The target is a DsrE family protein.

Target sequence: MKRAFHTLIIFITLITFGSIDATAQVRLDTETVNDLKNTKQFAIGVSDERHFKGALNMYDFLVESGVEINDYEVVVKGKVVAELVKGSELETFFQKYKLKVRVSICSVAMEKLNVSADQLIDGLVPVPTWSVRILQLQAKRYNTLTY

Starting binder sequence: MEIELVFISEDLKDEKKITVEIDELDKYLDELLFLDGILQVVVDVDDEEEGKRAMKELKKKAKKYPELKHRKGRRYDQFENKYRFILEVKPKKK

Here is the predicted structure of the unmutated complex.
């Protein structure tokens, strides 16, 4: 009795030519990509929502640019930790990244914000402190950026 | 070989996970043509070369679908010593 619905979706590309006729996309040049290819693993330290989302978007940007990533960790502190809980909008944003990246959460921030491990989005990893985790990743030769 | 399929709805709010044999993937790629969302095809292995071989086969299957775009990814967890290979597949939009 059920029919699969195949709605004719009018494909509207917002930028087909309603926009400027410039080469608007940011692309990494070959030298930059080659330099980044020497890095097998990345660690990004963040402390707010904007940079958390930016770190995840950067994963996509690097992969699309041809940078092969072996491991990618986002290390989180600050008030954004309270937003990384089940049911949050950040859980929704994170959904497509949870198998691709590791997100570690400063336990000190969790305690100050009254966030328990079982409240965190599934798969997030509490670590003792943001700073020690960053140092540990650097000792393991992660190419590291902090905001 | 068993692989994990993780389907994520277009609004990113719903997720369904199933484990299937790699030979069953074509069935789910066929279904994906008529859905909005993201399919993540996951292979977790202890042996990197096994994962690379699996990814090559997954990409071969996905390339049969010009209506779908796909992107490979990998992760080596140095704390758990495990490899994860991911092929993310979704309909070309618009």

All structures and binding effects here are computed rather than measured, and may be mistaken.

The first mutant, p.Arg75Ile, ranks lower than the starting design. In strand 4 of the binder, Arg75 hydrogen-bonds to the backbone of target Val101 and lies against target Arg102, despite their like charges. With isoleucine, the complex cannot be modelled reliably. The loss may reflect a poor fit for a side chain that branches so near the backbone.

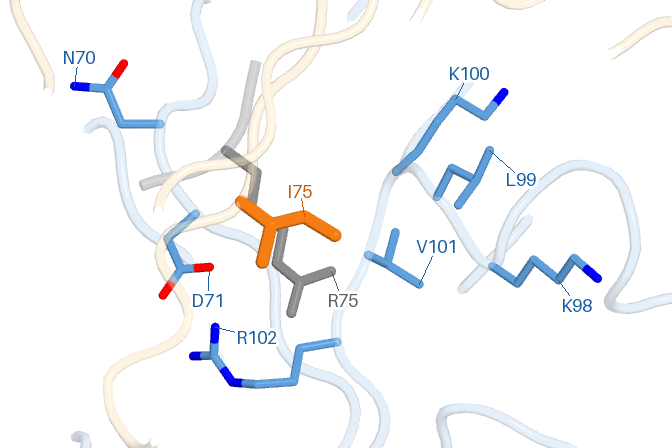
The p.Arg75Ile site near target Asp71, Val101 and Arg102, with the old side chain gray, the new one orange and target residues blue. Each close-up shows one of several predicted models, with close polar atoms joined by dashes; a bond that most other predictions lack is treated as absent in the text.

With p.Glu10Asp, predicted binding is unchanged. Neither acid makes a lasting target contact from this binder loop, so shortening the side chain probably costs little. The starting design is retained.

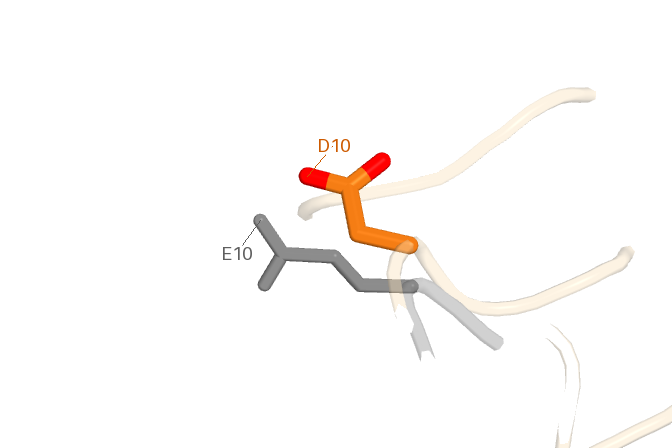
The p.Glu10Asp site, with no target residue near enough to draw.

The replacement p.Tyr76Asn ranks about level. This strand 4 residue pairs with target Asn70 through a hydrogen bond between backbones, which asparagine can make too. The binder shifts and its Phe79 leaves target Arg102, but the ring at 76 appears dispensable. The tyrosine stays.

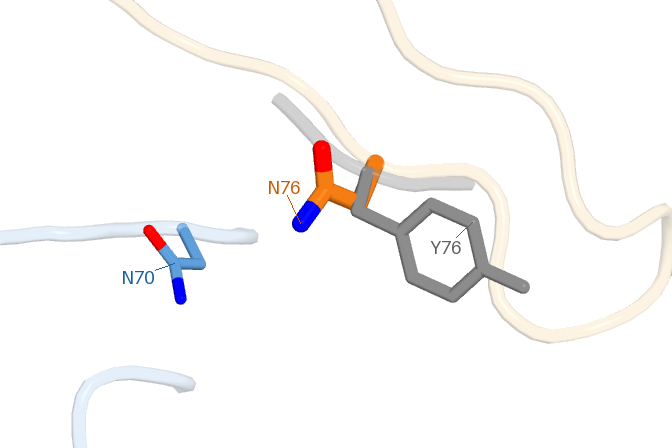
The p.Tyr76Asn site with target Asn70.

The mutant p.Glu15Phe comes out far behind in the prediction. From binder strand 2, Glu15 forms a salt bridge with target Lys98 and both touches and hydrogen-bonds to target Gln95. Phenylalanine can supply neither polar interaction, which may be why no dependable binding arrangement emerges.

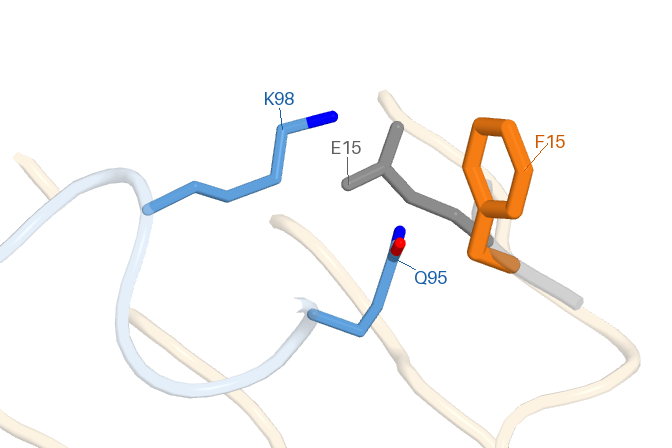
The p.Glu15Phe mutant overlaid on the earlier pose, with target Gln95 and Lys98.

Predicted binding is greatly reduced by p.Arg84Glu. Arg84, in binder strand 5, rests against target Leu99, whereas the glutamate mutant has no trustworthy pose. Arginine's long aliphatic stem can cover a hydrophobic neighbour, and a shorter acid may do this poorly, although the charge reversal could also matter.

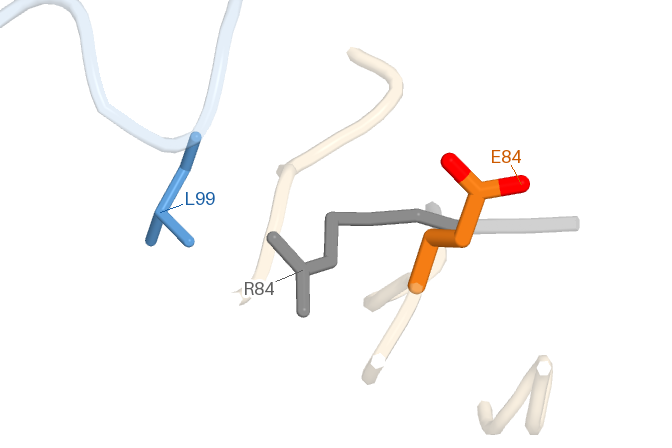
The p.Arg84Glu site with target Leu99.

For p.Ile8Ser, the design ranks far lower. Ile8 in binder strand 1 fits against Gln95 and Lys96 of a target helix. Small, polar serine offers little surface to their side-chain stems, a plausible reason why the binder's placement becomes uncertain.

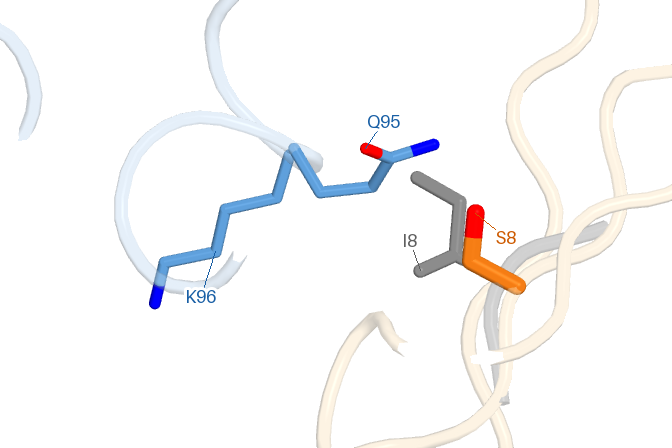
The p.Ile8Ser mutant overlaid on the earlier pose, with target Gln95 and Lys96.

The replacement p.Phe79Leu leaves predicted binding unchanged. From a binder loop, Phe79 touches target Arg102, Arg133, Gln136, Leu137 and Lys140, while leucine holds on to none of them. The binder moves and its Tyr76 loses the pairing with target Asn70. However, binder Gln78 reaches target Lys140 and Tyr142, and binder Arg75 bonds to the backbone of target Lys98, which may compensate. The starting design remains the best design so far.

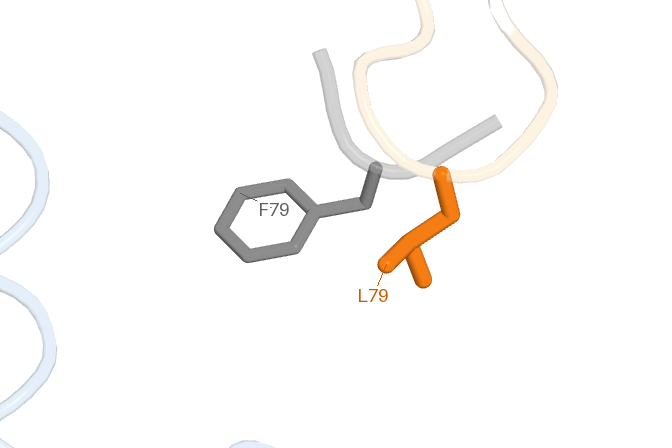
The p.Phe79Leu site with the old binder overlaid on the new pose and no target residue within drawing range.

With p.Gln40Phe, the design comes out ahead in the prediction. Gln40, in binder strand 3, hydrogen-bonds to the backbone of target Lys96. Phenylalanine gives up that bond and lies across target Lys96, Leu99 and Lys100. Lysines are hydrocarbon for most of their length, so together with the leucine they probably offer a good nonpolar bed for the ring. Binder Gln78 also gains contact with target Tyr142, and binder Arg84 bonds to the backbone of target Leu99. This becomes the best design so far, and Phe40 is carried forward.

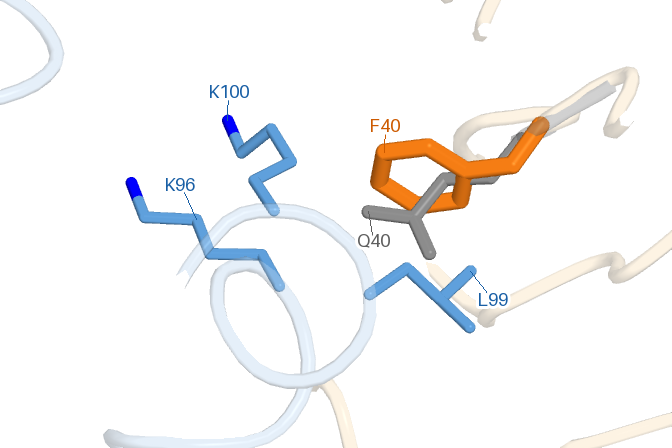
The p.Gln40Phe site with target Lys96, Leu99 and Lys100.

The mutant p.Leu12Gly ranks about the same as the Phe40 design. Leu12, in a binder loop, leans on target Thr92, whereas glycine only grazes Thr92 and Gln95. Binder Glu10 now makes a salt bridge and a backbone hydrogen bond with target Lys96, and binder Glu88 settles against target Lys100, perhaps offsetting the loss. The leucine is kept.

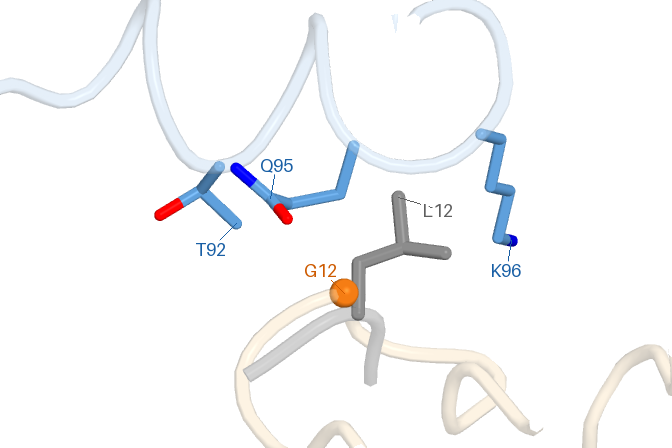
The p.Leu12Gly site with target Thr92, Gln95 and Lys96.

Predicted binding is reduced with p.Arg75His. Histidine touches and hydrogen-bonds to target Asp71, replacing arginine's bond to the backbone of target Val101. The like-charge pairing with target Arg102 is gone, but another appears between binder Glu88 and target Asp60, and binder Arg84 loses its bond to target Leu99. These costs seem to outweigh the new contact.

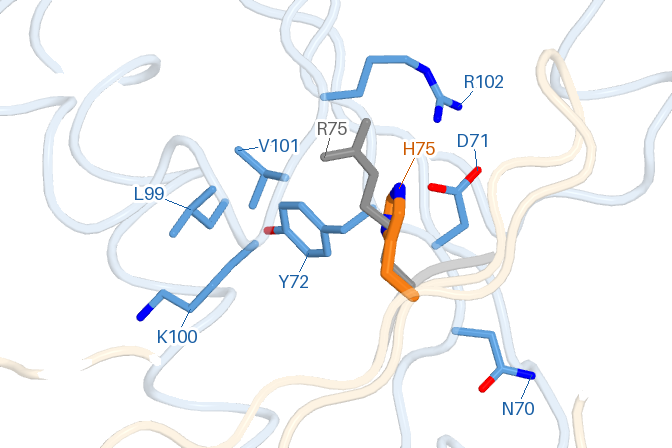
The p.Arg75His site with target Asp71, Val101 and Arg102.

The replacement p.Phe40Met ranks lower. Methionine still covers target Lys96 and Leu99 but misses Lys100. Binder Leu12 also parts from target Thr92, and binder Gln78 from target Tyr142. Since both side chains are hydrophobic, the breadth and rigidity of the ring probably matter.

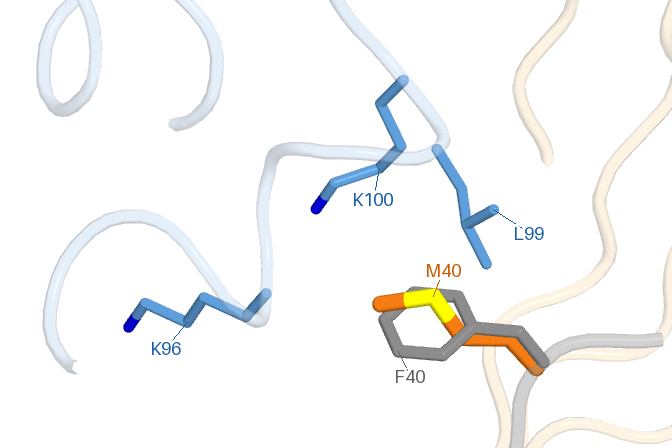
The p.Phe40Met site with target Lys96, Leu99 and Lys100.

With p.Phe79Thr, predicted binding is unchanged. Like leucine, threonine fails to keep the ring's contacts with the target patch around Arg133 and Leu137, and the binder shifts. Binder Asp77 loses its salt bridge to target Arg102, while binder Arg75 takes over the pairing with target Asn70 from Tyr76 and gains contacts with target Lys98 and Arg102. Again, rearrangement seems to make up for the missing ring. Phe79 stays.

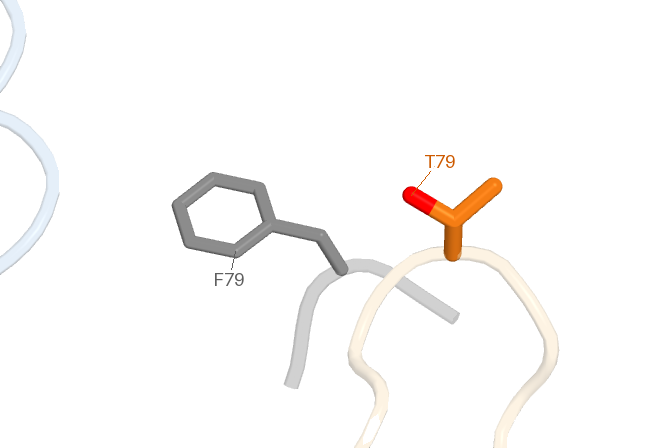
The p.Phe79Thr site with the old binder overlaid on the new pose and no target residue close enough to show.

The mutant p.Glu88Gln comes out behind in the prediction. In binder strand 5, the salt bridge from Glu88 to target Lys100 becomes a neutral hydrogen bond, and binder Gln78 loses touch with target Tyr142. Glutamine is nearly the same shape as glutamate, which points to the charge as the useful feature.

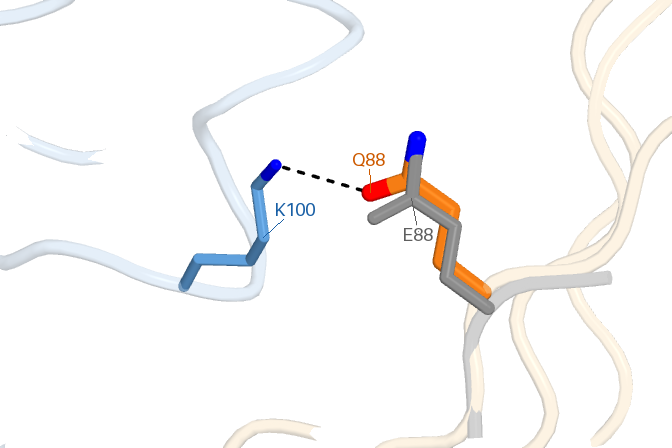
The p.Glu88Gln site with target Lys100.

For p.Asp11Lys, predicted binding is reduced. Asp11, in a binder loop, only brushes target Thr92, and lysine finds no stable partner, so the local contacts explain little. The effect may be indirect. Binder Ile8 gains contact with target Lys96, but binder Leu12, Arg74 and Gln78 stop resting on target Thr92, Asn70 and Tyr142, respectively, and binder Glu88 nears the like-charged target Asp60.

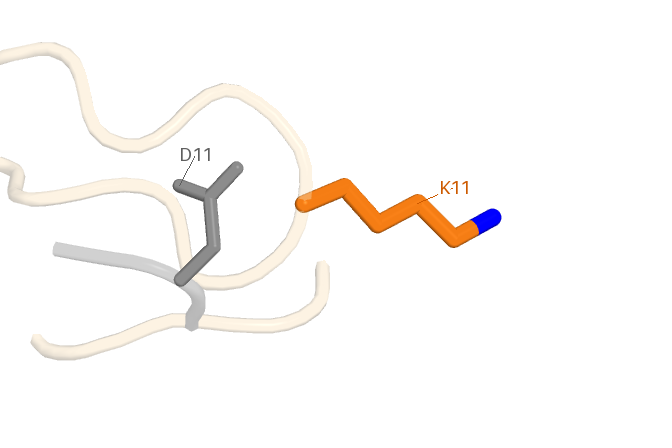
The p.Asp11Lys site with the old binder overlaid on the new pose and no target residue near enough to draw.

The replacement p.Arg75Leu ranks higher. Arginine's bond to target Val101 and its like-charge pairing with target Arg102 disappear. Leucine nestles against target Asp71, Lys100 and Val101, and its backbone bonds to that of target Asn70. Next door, binder Tyr76 gains backbone hydrogen bonds with target Asp71 and Arg102, though binder Asp77 loses its salt bridge and binder Gln78 no longer rests on target Tyr142.

Removing the positive charge cannot be the whole explanation, since histidine ranks lower than arginine, as does isoleucine in the earlier Gln40 background. Leucine's particular shape probably lets strand 4 sit closer to the target. The binder with Phe40 and Leu75 is now the best design so far.

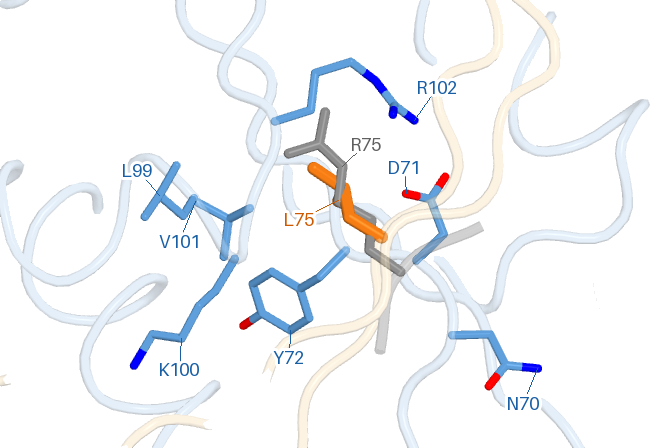
The p.Arg75Leu site with target Asn70, Asp71, Lys100, Val101 and Arg102.

The mutant p.Gln78Pro comes out level in the prediction. In the Leu75 design, this binder loop residue lies against target Arg102 and Lys140 and hydrogen-bonds to target Arg133 and Tyr142. Proline loses those bonds but touches Lys140 and Tyr142, while binder Phe79 moves from target Val125 onto Arg133, Leu137 and Lys140. Binder Leu75 also loses its pairing with target Asn70. Gains and losses appear to cancel, and Gln78 is retained.

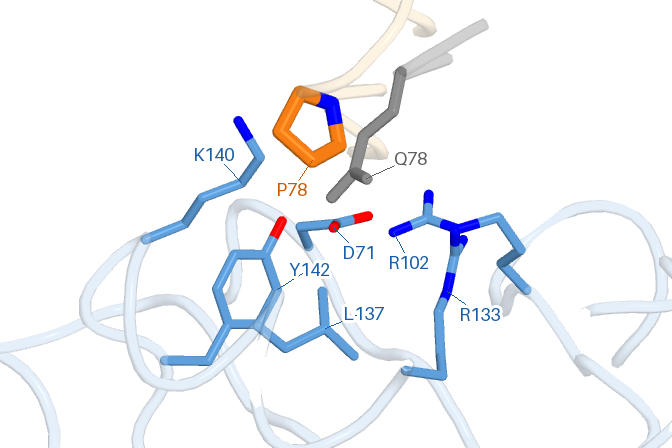
The p.Gln78Pro site with target Arg102, Arg133, Lys140 and Tyr142.

The best design overall is p.Gln40Phe/p.Arg75Leu. It ranks far higher than the start, and its interface is modelled with confidence.

Final binder sequence: MEIELVFISEDLKDEKKITVEIDELDKYLDELLFLDGILFVVVDVDDEEEGKRAMKELKKKAKKYPELKHRKGRLYDQFENKYRFILEVKPKKK

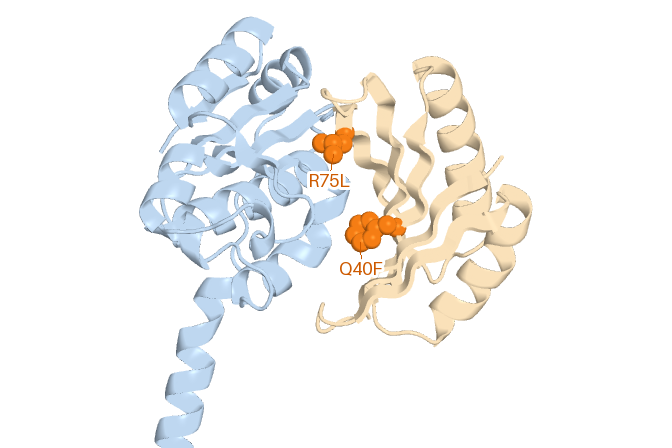
The final complex, with the target pale blue, the binder pale orange and the changed side chains, Phe40 and Leu75, as orange spheres.

The predictions favor a binder that covers the target's Gln95 to Val101 stretch with well-fitted nonpolar side chains. That means a broad aromatic ring at binder position 40, leucine at 75 and hydrophobic bulk at 8. Binder Val6 and Ile86 add to the cover over target Leu99, and the backbone at binder positions 75 and 76 pairs with target Asn70.

Around this patch, the predictions favor complementary charges, with glutamates at binder positions 15 and 88 facing target Lys98 and Lys100. Binder Arg71 also bridges to target Asp60 and Glu64, though its contribution is untested. Binder positions 10, 12, 76, 78 and 79 tolerate the replacements tried, without predicted gain. The choices to avoid in the binder are serine at 8, phenylalanine at 15 and glutamate at 84, and, at a smaller predicted cost, lysine at 11, methionine in place of Phe40, isoleucine or histidine at 75 and glutamine at 88.